Target, arsenate reductase from Pseudomonadota: MQLTPEQLFRLLSDPTRLRCIMLLQSEGSLCVCELTAALDIVQPKVSRHLATLRAAGLVVDERRGQWVHYRLPDNLPVWVQEILKATVHGHDDRTERERLAAMPARPFTIDRQSA

Starting binder, a nanobody: EVQLVESGGGVVQPGGSLRLSCAASGFISDTDIMYWYRQAAGIERELIASIYEANNTYYVDSVKGRFTISRDNSENTMYLQMNSLRAEDTGLYYCAKIDITPDNLPWDDEEELAVWGQGTLVTVSS

The site spans helical target residues, including Arg10, Leu11 and the stretch from Gln43 to Ala56, and strands bearing Asp61, Arg63, Val68 and Tyr70. Numbering is sequential along each chain, with no antibody scheme. All structures and outcomes come from comparing computed models, and none is measured. The best design so far is called the incumbent.

## Round 1

Q: Should Y35N with D109E be avoided?

A: Yes, predicted binding drops. Binder Tyr35 only grazes target Arg48, and binder Asp109 sits near the like-charged target Asp14. The variant cannot be placed reliably, so the cause is unclear.

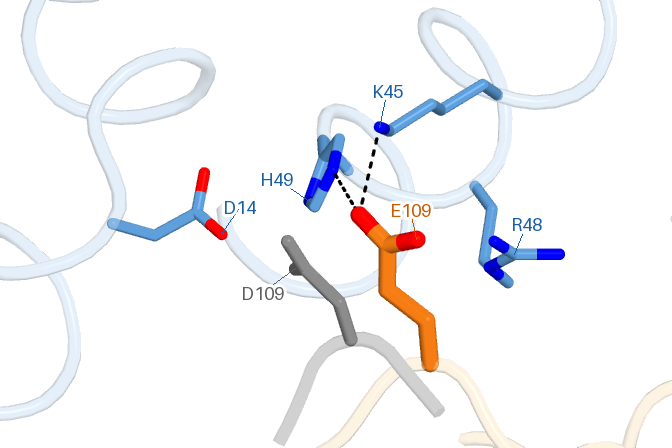
D109E, old side chain in gray and new in orange, with target Asp14, Lys45, Arg48 and His49 in blue. Only one of the repeated predictions is pictured each time, with dashes for its possible hydrogen bonds; a bond that most other predictions lack is treated as absent in the text.

## Round 2

Q: Does E53W improve binding?

A: No, it is predicted to be roughly neutral. In CDR2, binder Glu53 hydrogen-bonds to target Tyr70, whereas tryptophan lies against target Arg54, Asp61 and Arg63. The trade appears even, and the incumbent stays.

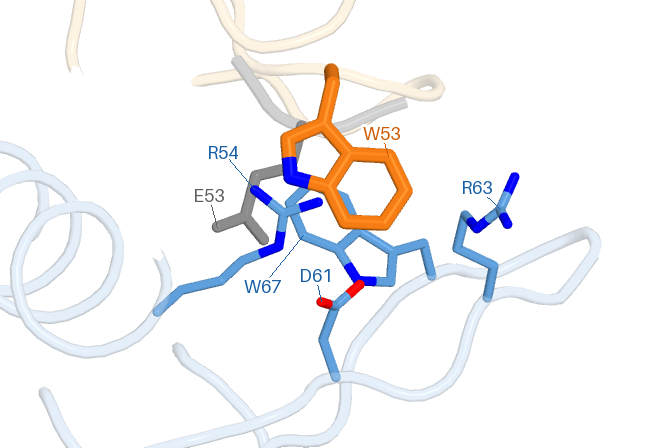
E53W with target Arg54, Asp61, Arg63 and Trp67.

## Round 3

Q: Would an E53S variant lose its grip?

A: No, its modelled grip tightens, and it becomes the incumbent. Serine gives up the bond to target Tyr70, but binder Asn56 and the Thr57 backbone gain hydrogen bonds to target Ser47 and Gln43, respectively. A small side chain may let CDR2 settle better.

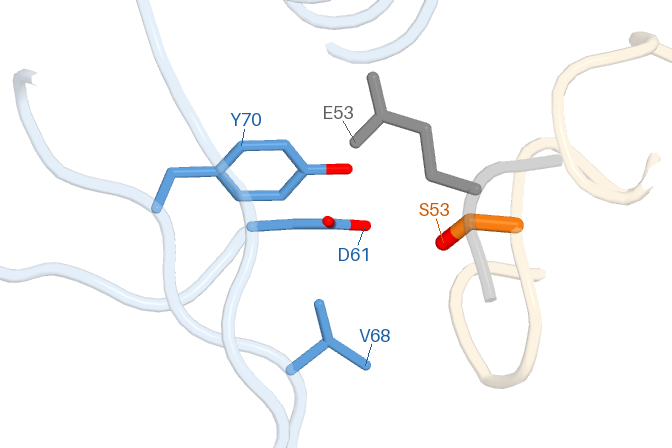
E53S with target Asp61, Val68 and Tyr70.

## Round 4

Q: I'm curious: does T31R leave the target more firmly bound?

A: Yes, in the prediction, and it is kept. In CDR1, binder Thr31 only brushes target Arg54. Arginine hydrogen-bonds to that residue through the backbone and forms a salt bridge with target Asp61, apparently outweighing repulsion from target Arg54 and Arg63.

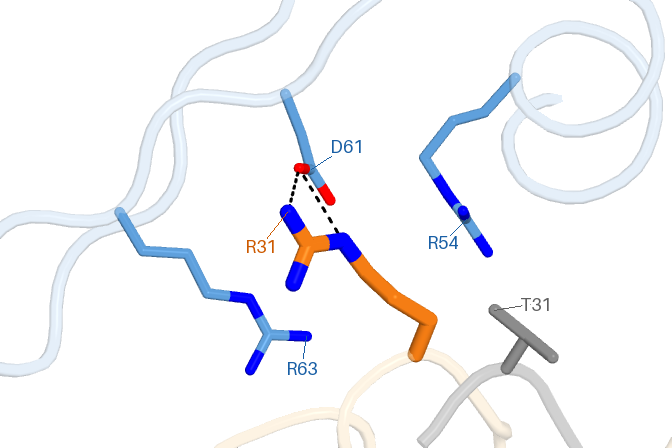
T31R with target Arg54, Asp61 and Arg63.

## Round 5

Q: What is the expected outcome of Y52F?

A: Probably much weaker binding. Binder Tyr52 hydrogen-bonds to target Asp61 and Arg63. Phenylalanine lacks only the hydroxyl, yet no dependable pose emerges, suggesting that these bonds anchor CDR2.

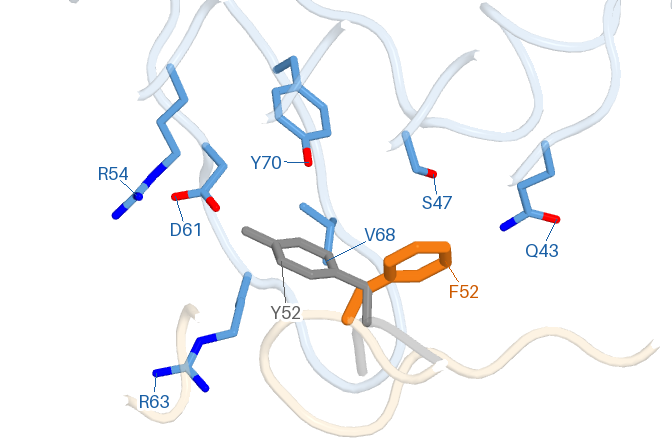
Y52F with target Arg54, Asp61, Arg63 and Val68.

## Round 6

Q: Should I33Y with L105H be avoided?

A: Yes, computed binding falls. Binder Tyr33 reaches beyond isoleucine's partner, target Ser47, to Arg48 and Ala51, while binder residue 105 leaves target Ala55 and Ala56 for Arg10. The pose shifts, and either mutation could be responsible.

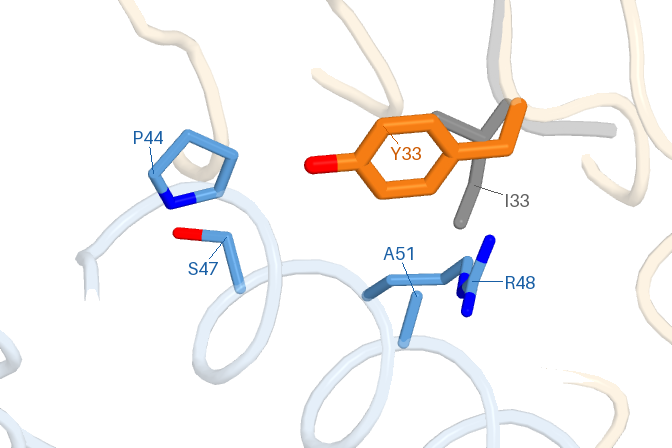
I33Y with target Pro44, Ser47, Arg48 and Ala51.

## Round 7

Q: Does N56D with Y58W improve binding?

A: Yes, in the model, and both carry forward. Binder residue 56 still hydrogen-bonds to target Gln43, and binder residue 58 still covers target Val42, Gln43 and Pro44. A broader ring or an added negative charge might help, but the unchanged partners leave that open.

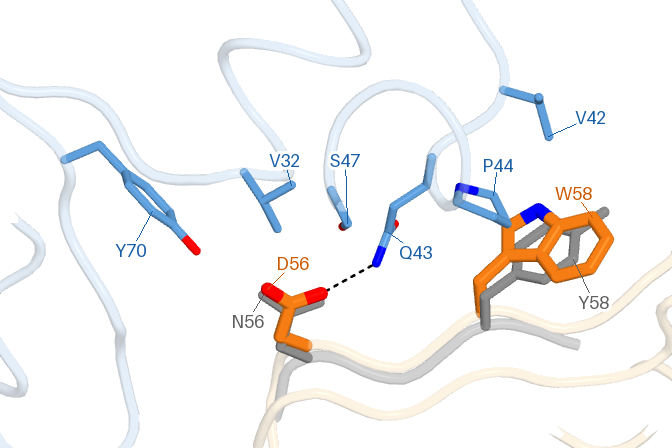
N56D and Y58W with target Val32, Val42, Gln43 and Pro44.

## Round 8

Q: Would a variant with W58Y and W107I lose grip?

A: Yes, its predicted grip loosens. Binder Tyr58 loses target Val42. Binder Ile107 keeps tryptophan's partners, target Arg10 and Leu11, and adds a backbone hydrogen bond to target Arg17. Both side chains are smaller and may bury less surface.

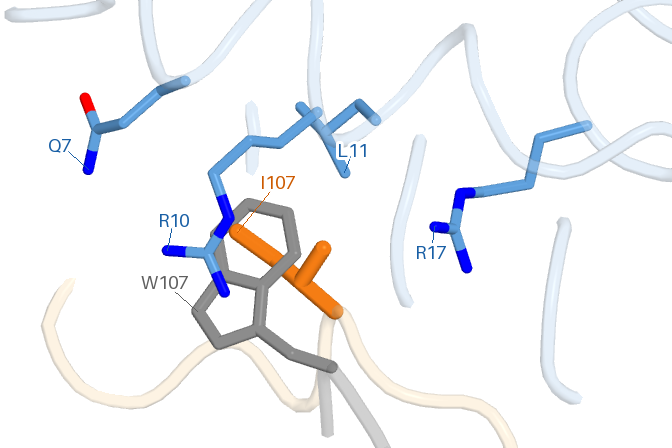
W107I with target Gln7, Arg10, Leu11 and Arg17.

## Round 9

Q: Does N55V with L105R hold the target more firmly than the incumbent does?

A: No, less firmly, as modelled. Binder Val55 loses asparagine's hydrogen bond to the target Gln66 backbone and its contact with target Trp67. Binder Arg105 abandons leucine's place on target Thr52 and Ala55, a patch that may suit a charge poorly, and the nanobody repositions.

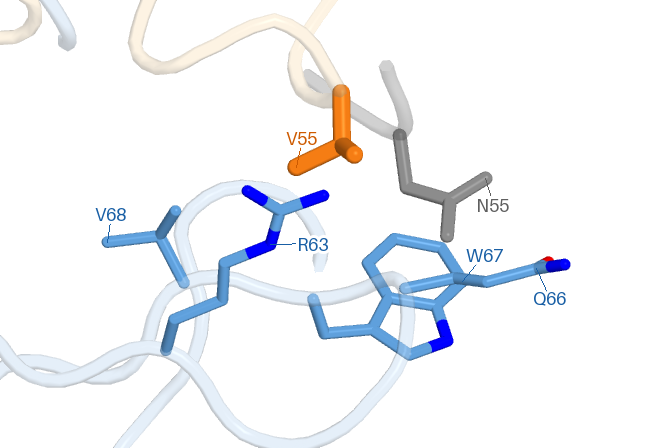
N55V with target Arg63, Gln66, Trp67 and Val68.

## Round 10

Q: What is expected from R31S with W107R?

A: Probably diminished binding. Binder Ser31 cannot keep the salt bridge to target Asp61, and binder residue 107 moves from target Arg10 and Leu11 to Asp14 as the pose changes. Either loss could matter.

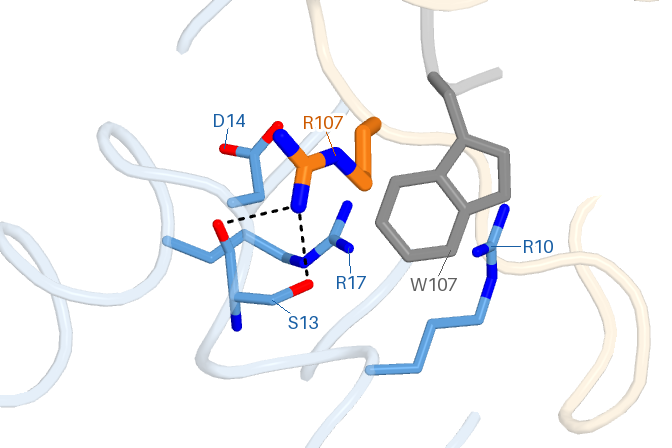
W107R with target Arg10, Ser13, Asp14 and Arg17.

## Round 11

Q: Should R31E with T101W be avoided?

A: Yes, predicted binding drops sharply, with no trustworthy pose. Glutamate would face target Asp61 with a like charge in place of a salt bridge. Tryptophan also adds bulk where binder Thr101 skims target Ala55, so the blame cannot be assigned.

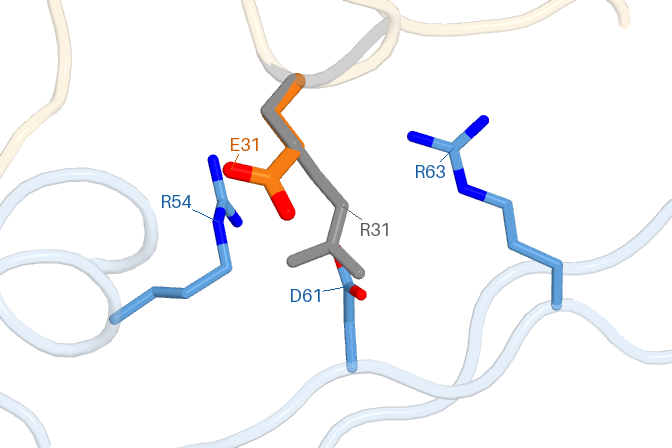
R31E with target Arg54, Asp61 and Arg63.

## Round 12

Q: Does T57I with E111W improve binding?

A: Yes, by prediction, and this is the new incumbent. Binder residue 57 keeps its backbone bond to target Gln43, and binder residue 111 has no stable partner before or after. The benefit may be indirect, since binder Ala54 and Asn55 gain hydrogen bonds to the target backbone at Gln66 and Val68.

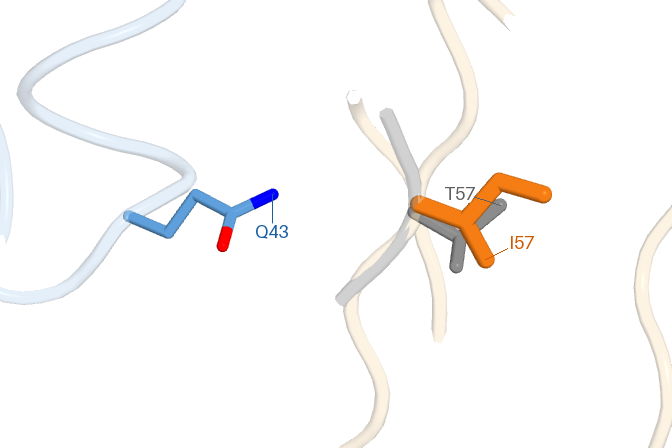
T57I with target Gln43.

## Round 13

Q: Would W58Y with W107I loosen this incumbent's grip?

A: Yes, the computed grip weakens, as in round 8. Binder residue 58 again loses target Val42, and binder residue 107 loses target Gln7. A new backbone bond to target Arg17 seems not to compensate.

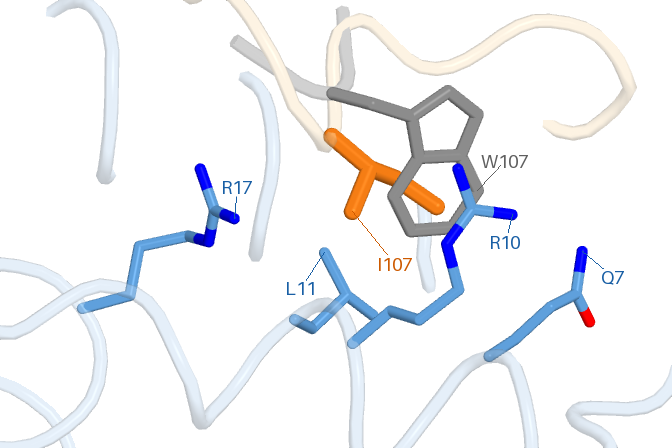
W107I with target Gln7, Arg10, Leu11 and Arg17.

## Round 14

Q: I wonder, does I98D with W111Q bind the target more firmly?

A: Yes, firmer binding is predicted, and both are kept. In CDR3, binder Ile98 merely rests against target Arg48, whereas aspartate forms a salt bridge with it. Binder Gln111 and Asp109 gain backbone hydrogen bonds to the same arginine, which plausibly prefers these polar surroundings.

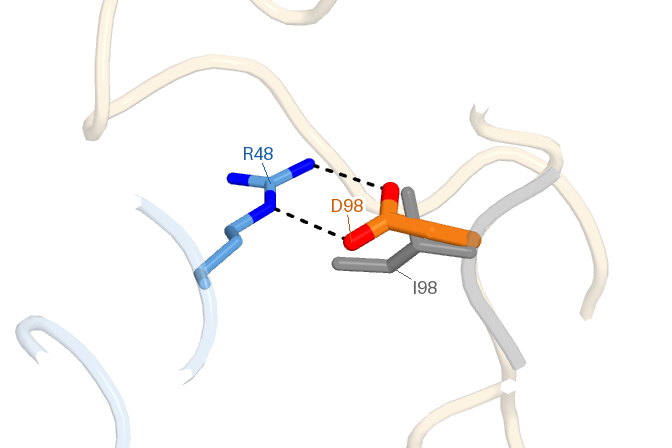
I98D with target Arg48.

## Round 15

Q: What is the expected outcome of D30S with R31S?

A: Probably weaker binding. Binder residue 30 lets go of target Arg63, while binder residue 31 loses its salt bridge to target Asp61 and its backbone bond to target Arg54. Short, neutral serines seem unable to hold this charged patch.

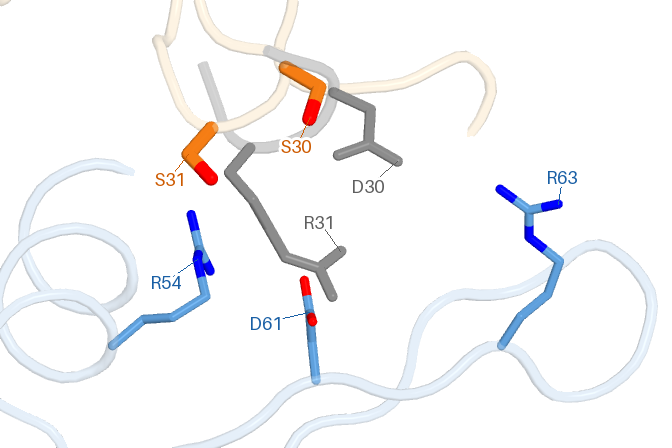
D30S and R31S with target Arg54, Asp61 and Arg63.

## Round 16

Q: Should D30P be avoided?

A: Not necessarily; it is about neutral in the model, and the incumbent stays. Proline also loses binder Asp30's contacts with target Arg63. They therefore look dispensable, making R31S the likelier cause in round 15.

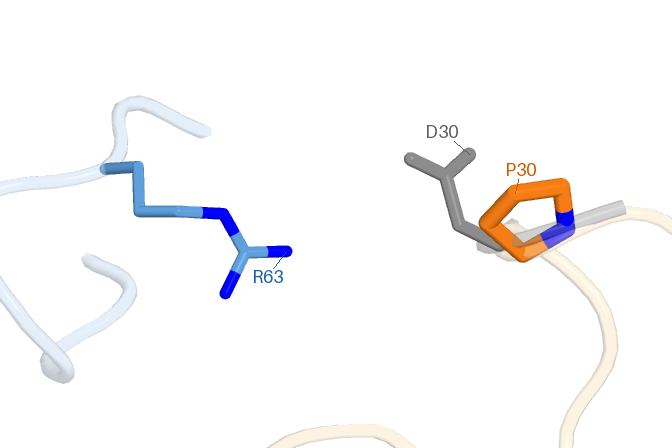
D30P with target Arg63.

## Round 17

Q: Does N55P improve binding?

A: No, predicted binding worsens. Proline still touches target Trp67 but loses binder Asn55's hydrogen bond to the target Val68 backbone. Its rigid ring cannot donate a hydrogen bond and may strain the loop.

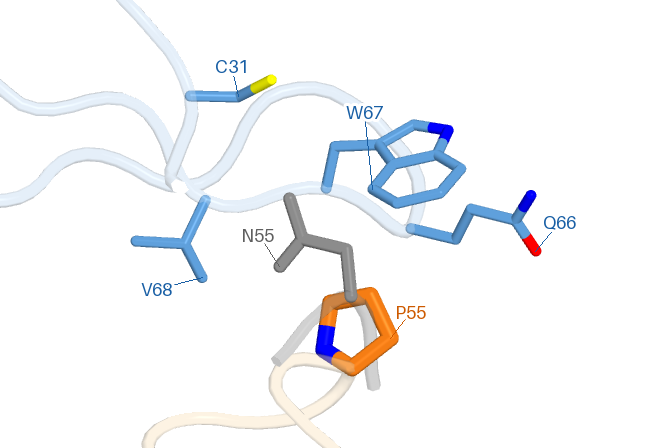
N55P with target Gln66, Trp67 and Val68.

## Round 18

Q: Would a variant with N55G and E110D lose grip?

A: No, its modelled grip is about the same, and the incumbent remains. Binder Gly55 replaces asparagine's contacts with a backbone-to-backbone bond to target Gln66. That may offset the shorter binder Asp110 losing glutamate's salt bridge to target Lys45.

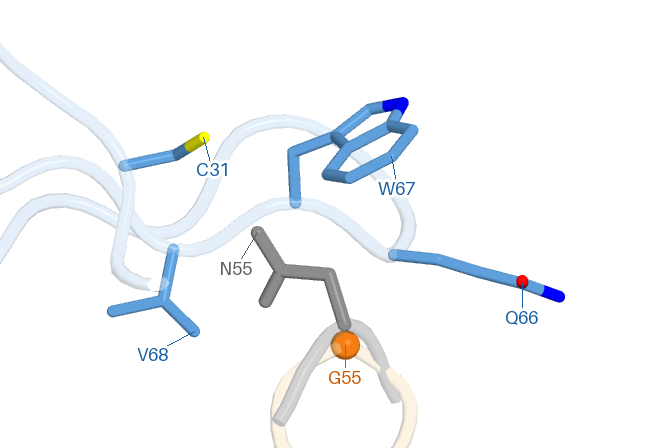
N55G with target Gln66, Trp67 and Val68.

## The resulting design

The best design overall comes from round 14 and is predicted to bind far better than the start. It carries T31R, E53S, N56D, T57I, Y58W, I98D and E111Q.

Its sequence: EVQLVESGGGVVQPGGSLRLSCAASGFISDRDIMYWYRQAAGIERELIASIYSANDIWYVDSVKGRFTISRDNSENTMYLQMNSLRAEDTGLYYCAKDDITPDNLPWDDEQELAVWGQGTLVTVSS

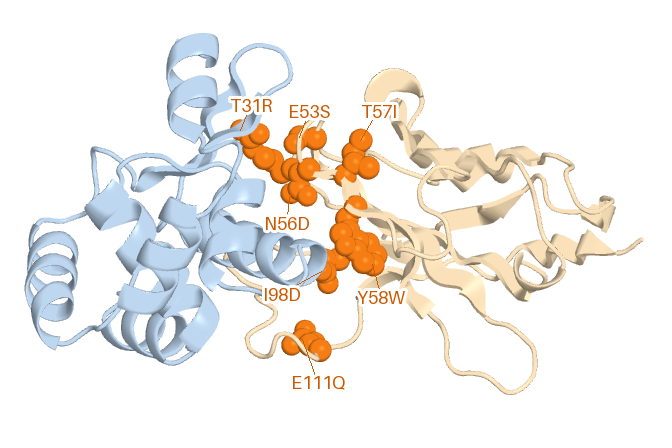
The final complex, with the target in pale blue, the binder in pale orange and side chains that differ from the start as orange spheres.

## What this target wants

The predictions favor polar anchors at target Arg54, Asp61 and Arg63: binder Tyr52 with its hydroxyl and Arg31 with its positive charge, helped by a small serine at 53. Single mutations support all three.

The evidence elsewhere comes mostly from pairs. It favors binder Trp58 over target Val42 to Pro44, binder Asp56 and Ile57 beside target Gln43, and binder Trp107 against target Arg10 and Leu11. It also favors binder Leu105 on target Thr52, and binder Asp98 and Gln111 around target Arg48. Binder position 55 appears to need a hydrogen bond to the target backbone, while position 30 looks more tolerant.

The predictions argue against phenylalanine at binder position 52 and proline at 55. With less certainty, they also discourage serine or glutamate at 31, replacing Leu105 with a polar or charged residue, and shrinking the tryptophans at 58 and 107 together.